Client: My target is a DUF6950 family protein from an unclassified Pseudovibrio: MEDKLGKFLSTQVSVEFEWGQSDCLQFLGLWDRFSTGRERTQYLAGICSTEQEALDYLASAGGELALLTKLFGAKHNGEAQRGDIGLIPTPKGLLGGIYTGRLWVSRFPGRGLSYVKTKADHIWRL

My starting design is a 69-residue minibinder: MEIKRIGNTLEIKFSDDSTADVFKEGKFYMVNVYDKKTDALAIDVYEFEDTVAIRVSVGSESVIVKFKR

The two are predicted to dock like this:
Amino acid sequence: MEDKLGKFLSTQVSVEFEWGQSDCLQFLGLWDRFSTGRERTQYLAGICSTEQEALDYLASAGGELALLTKLFGAKHNGEAQRGDIGLIPTPKGLLGGIYTGRLWVSRFPGRGLSYVKTKADHIWRL
Amino acid sequence: MEIKRIGNTLEIKFSDDSTADVFKEGKFYMVNVYDKKTDALAIDVYEFEDTVAIRVSVGSESVIVKFKR
């Protein structure tokens, strides 16, 4: 049995946060590509290079839920499973994350990866 | 394994140089992982009536951090 998420997260811990390249949205897209081979967020790479530009783009897309639904399709109705993507409350606001089976992991501005005990508002199964 | 408390954060450096911070921020229980040298780093959460416990482990090295709800 292969643990794709564990391998993926090992590749991500040393990656520095960078708007447009390794932010919380591209973090989800990289996981999507690693696990399914699809490239659903990569066309947005480089479209933003600052927090303000990212917020402006998010607003133009209709908010977090609208954007993630456009990118990842219909929400999963039910409990999260390891590897699911979610829109999660965090100390930094409502962000995208990946479920580990116990906690949600996301890429916040700063170093490393943040694991948060929280309950997703919305879940997508890749 | 080295453990240091800085304010409300417990900083853990494992023997393999993996590092993690465990803390509570508002209502959120958090673990930040800055270096992960092995796939063996694991995080578990246990919920009790008035306590949340977070266990961070690498191989045989383990730390349990308890928070009052």

Where do they meet?

Consultant: Binder strand 4 pairs with the target's backbone at L113, Y115 and K117. Binder F28 and M30 cover a patch around target P91 and V116, strand 5 forms salt bridges with target R102 and K117, and the loop between these strands meets target S10 and V13. All structures and binding effects here are predicted, not measured.

Client: With that as the template, is E25→N + M30→E + D39→H favourable?

Consultant: E25 touches target P91, M30 rests against target P91, F108 and V116, and D39 hydrogen-bonds to target S10. The prediction is strongly unfavourable. No reliable pose emerges. A charge in that greasy patch may be responsible, but the swaps aren't separated.

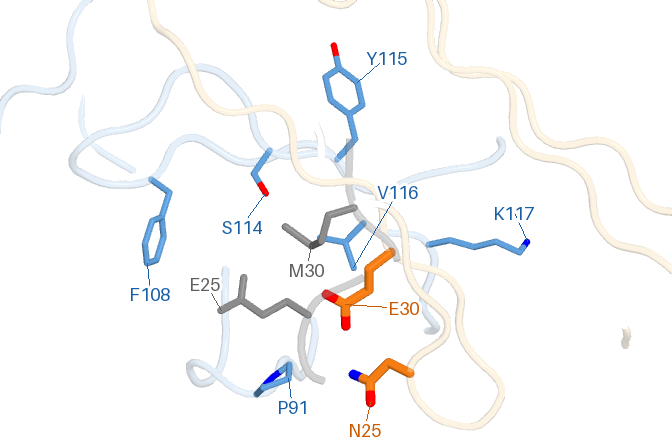
M30→E + E25→N near target P91, F108 and V116, with old side chains gray, new ones orange and target residues blue. In every panel, a dashed line is a polar contact in that particular model; the text follows the consensus of the predictions, so the two can differ.

Client: Is D39→N alone better or worse?

Consultant: It replaces the aspartate bonded to target S10, and predicted binding is about equal. N39 only grazes target G6 and S10, suggesting that bond is dispensable. The template stays.

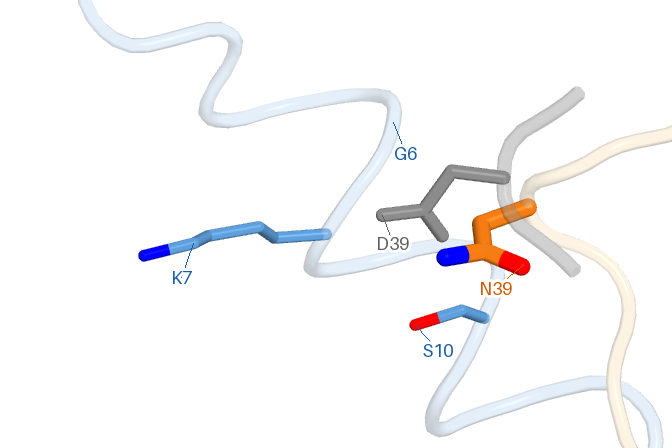
D39→N beside target G6, K7 and S10.

Client: How does D35→T + K36→S + D44→N affect affinity?

Consultant: D35 brushes target V13, K36 leans on it, and D44 forms a salt bridge with target R102. The computed effect is strongly negative. T35 settles against target V13, S36 merely skims target S14, and N44 hydrogen-bonds to target R102. Losing the charge pair is one plausible cost.

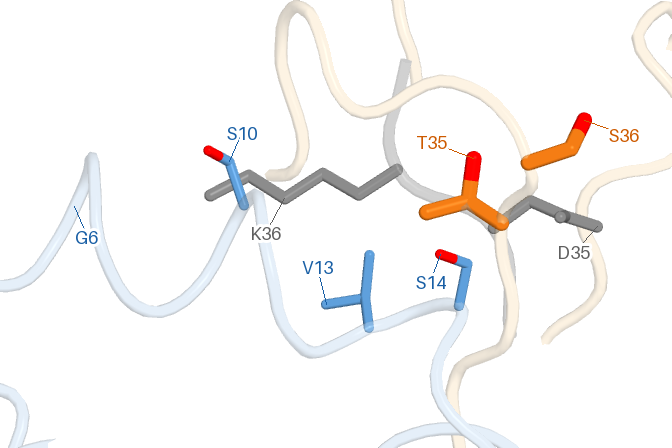
D35→T + K36→S near target V13 and S14.

Client: Does F28→Y + M30→Y + N32→H reduce the hold?

Consultant: F28 covers target P89, T90, P91, V116 and T118, M30 adjoins it on that patch, and N32 hydrogen-bonds to target S114. Yes, the modelled hold drops sharply. Y28 adds a bond to target P89's backbone, but Y30 loses target P91 and F108, and H32 loses the hydrogen bond. Those losses probably outweigh the gain.

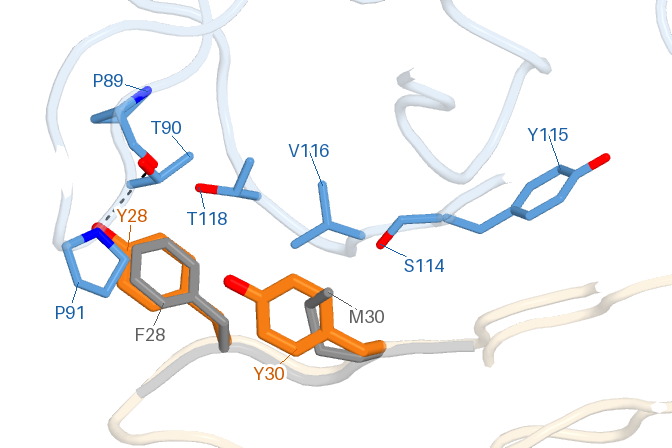
F28→Y + M30→Y against target P89, P91 and V116.

Client: Is Y34→W a favourable swap?

Consultant: Y34, on strand 4, lies against target R111. The prediction is neutral, so the template stands. W34 keeps that contact while binder V33 loses target V13; the larger ring seems to add nothing.

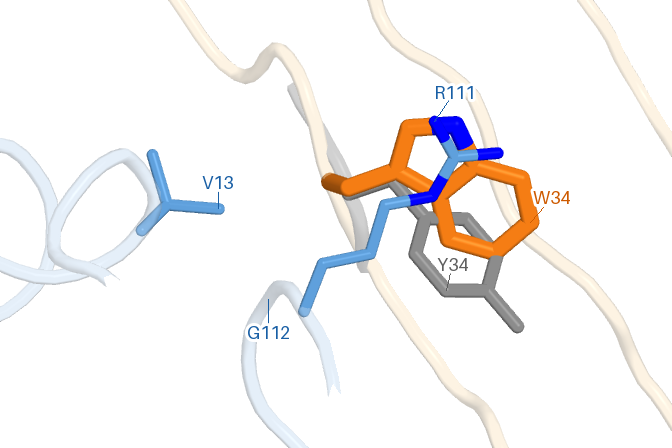
Y34→W near target V13, R111 and G112.

Client: Does E25→I bind better or worse than the template?

Consultant: E25 reaches target P91 from strand 3. Expected binding is much the same, and the swap isn't kept. I25 touches the same proline, so charge seems unimportant here.

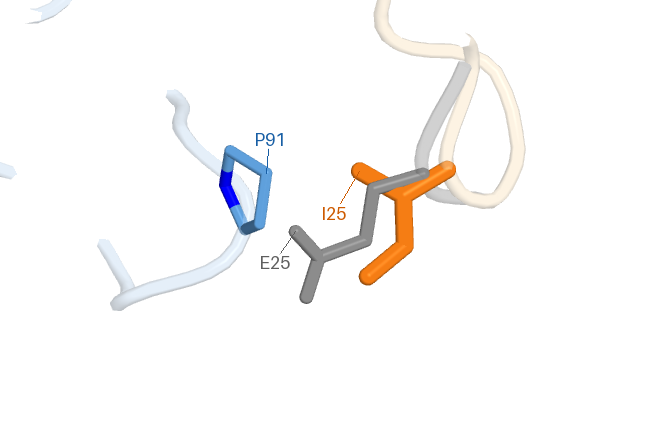
E25→I beside target P91.

Client: Is Y29→H + V31→F + D35→I positive, negative or null?

Consultant: Y29 and V31 pair with the backbone of target K117 and Y115, and D35 skims target V13. The predicted effect is heavily negative. The pairing survives and F31 meets target L103 and Y115, but H29 no longer rests against target K117. I35 gains nothing, and binder F28, V33 and D39 lose contacts. Extra bulk may unsettle the strand.

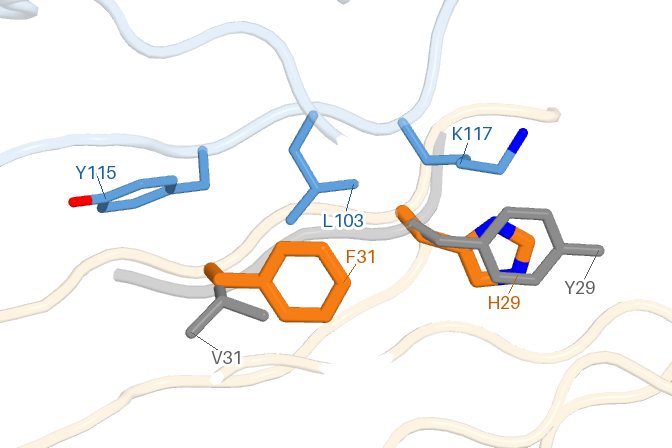
V31→F + Y29→H near target L103, Y115 and K117.

Client: Does D35→S + D39→N + V58→A loosen the hold?

Consultant: D35 grazes target V13, D39 bonds to target S10, and V58, on strand 6, has no lasting contact. No, the predicted hold is firmer, and this candidate becomes the template. S35 makes backbone hydrogen bonds with target V13 and S14, while binder V33 and Y34 gain packing. N39 touches only lightly and A58 stays clear. Serine may let the strand's end sit closer, though its contribution isn't isolated.

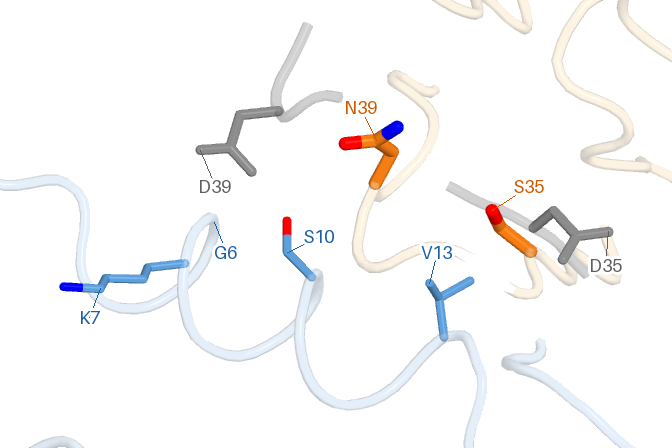
D35→S + D39→N near target S10 and V13.

Client: Would F28→L be favourable?

Consultant: F28 spans target P89 through P91, plus target V116 and T118. The swap is computed to be very unfavourable. L28 misses target P89, and binder M30 loses target P91. Leucine is hydrophobic but apparently too small for the patch.

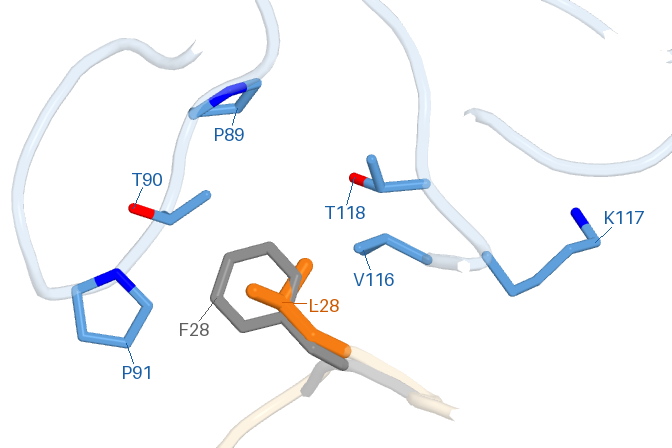
F28→L against target P89, P91 and V116.

Client: Is V52→W better or worse?

Consultant: V52, on strand 6, touches target K117. Predicted binding is worse. W52 keeps that contact and binder N39 gains bonds to target S10, but binder Y29, S35 and I43 each lose packing. The bulky ring probably shifts the fit.

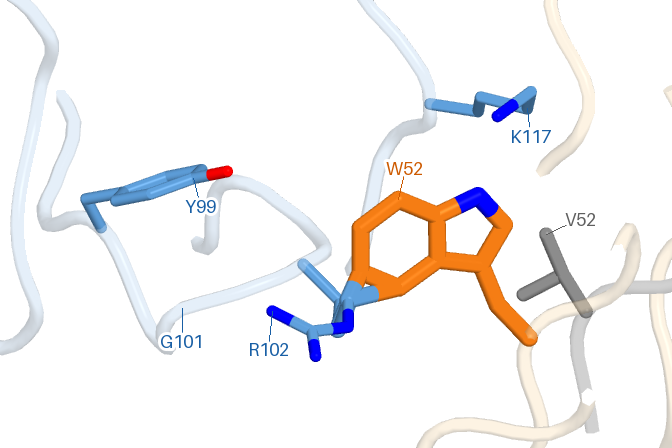
V52→W near target R102 and K117, with the old binder laid onto the new pose.

Client: Which way does E47→W move affinity?

Consultant: E47, on strand 5, forms the salt bridge with target K117. The expected effect is negative. W47 still lies along the lysine, but binder V52 loses it. The missing charge pair is the likely cost.

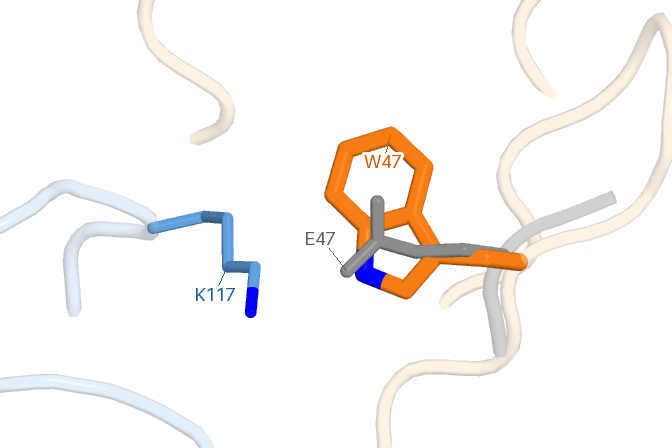
E47→W beside target K117.

Client: Does S35→N + A40→Y + E47→A weaken the hold?

Consultant: S35 bonds to target V13 and S14, loop residue A40 touches target L9 and bonds to target S10, and E47 pairs with target K117. Yes, the modelled hold is far weaker. N35 and A47 retain only glancing contact, and Y40 just rests on target S10. Polar links vanish at all three sites, and any could matter.

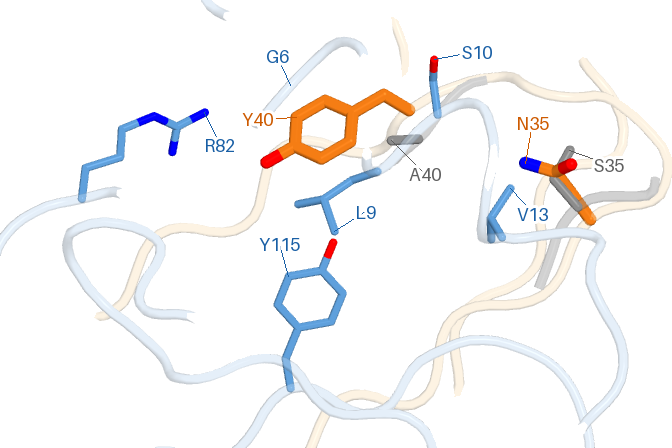
A40→Y + S35→N near target L9, S10 and V13.

Client: Is D16→E favourable?

Consultant: D16 sits in a loop with no stable target contact. The prediction is favourable, making this candidate the template. E16 also stays clear. Binder N39 gains a backbone bond with target S10, but the contacts don't explain how this distant swap helps.

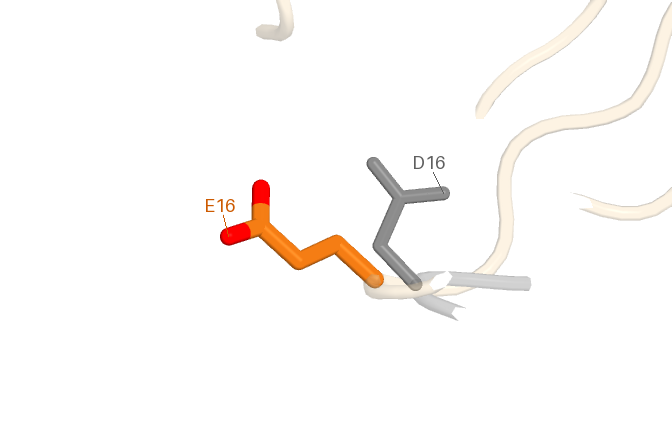
D16→E, with no target residue close enough to draw.

Client: Does F28→W leave binding better or worse?

Consultant: F28 covers the target's P89 to P91 stretch, V116 and T118. Computed binding is about equal, so phenylalanine stays. W28 loses target T118 but hydrogen-bonds to target P89's backbone. Another broad ring seems to serve as well.

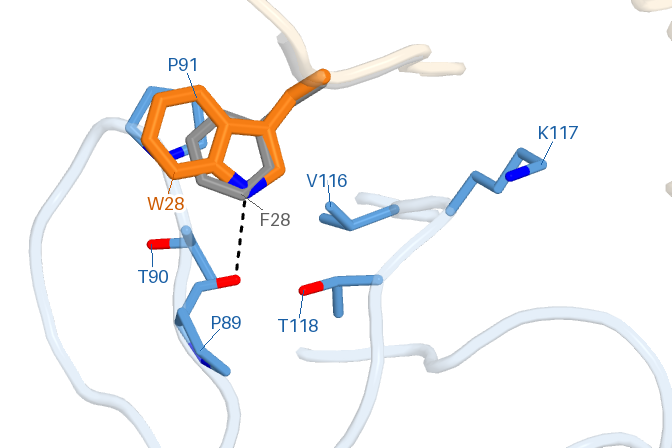
F28→W near target P89, P91 and T118.

Client: Is the effect of S35→L positive, negative or null?

Consultant: In this template, S35 nestles against target V13 and bonds to its backbone. The predicted effect is negative. L35 keeps both contacts; binder L41 gains target Y115, while binder N39 loses its bond to target S10. Leucine may disturb the adjoining loop, though the contacts hardly settle it.

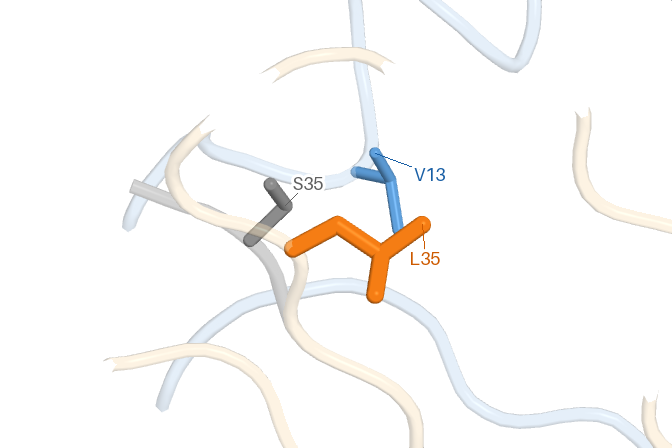
S35→L beside target V13.

Client: Does F28→N reduce the hold?

Consultant: It replaces the ring lying over target P89, T90 and P91. Yes, the expected hold falls greatly. N28 hydrogen-bonds to target P89 and T118 but packs only against target V116, and binder M30 loses target P91. Polar bonds apparently cannot replace aromatic coverage.

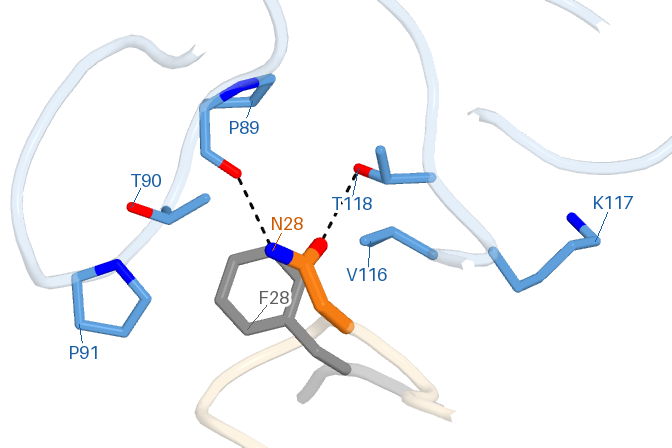
F28→N near target P89, V116 and T118.

Client: Is S35→R + K37→L + V45→S favourable?

Consultant: S35 bonds to target V13, K37 brushes target V13 and S14, and V45 contacts target R102, L103 and K117. The prediction is strongly unfavourable. R35 approaches the like-charged target R111, L37 makes only faint contact, and S45 bonds to target K117 but loses its other partners. Repulsion and lost packing may both contribute.

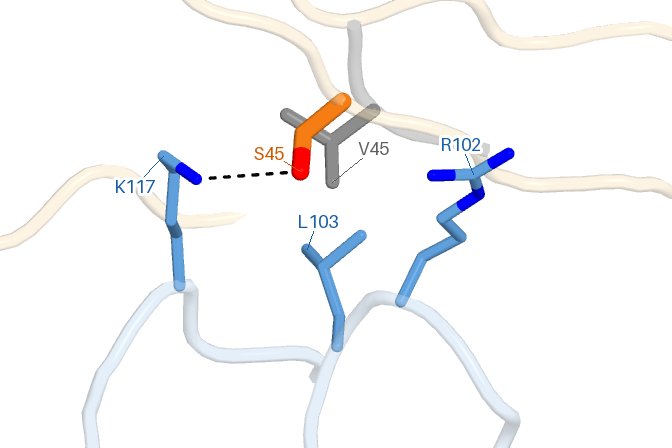
V45→S near target R102, L103 and K117.

Client: Which candidate comes out best overall?

Consultant: The one carrying D16→E + D35→S + D39→N + V58→A, predicted to bind far better than the start, with a confidently modelled interface: MEIKRIGNTLEIKFSEDSTADVFKEGKFYMVNVYSKKTNALAIDVYEFEDTVAIRVSAGSESVIVKFKR

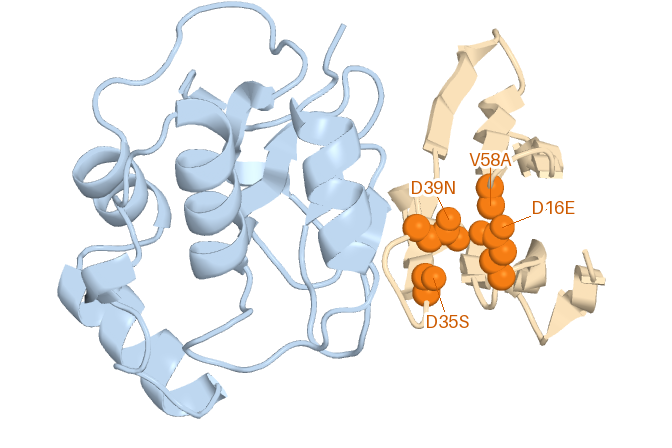
The final complex, with the target pale blue, the binder pale orange and side chains that differ from the start as orange spheres.

Client: What does this target want from a binder?

Consultant: The predictions favour a strand, binder positions 29 to 33, paired with target L113 to K117. Beside it, they favour a broad aromatic, F or W, at binder 28 over the target's prolines; leucine and asparagine fare badly there. Small serine at 35 appears to suit the close approach to target V13. Around target K117, they prefer acidic E47 and compact V52 to tryptophan.

Binder M30 on the hydrophobic patch, N32 bonded to target S114, D44 opposite target R102, and V45 against target L103 also look worth keeping, though that evidence comes from combined swaps. With the same caution, avoid charge at binder 30 and a positive side chain near target R111. Binder positions 25, 34 and 39 each tolerate the single swap modelled there.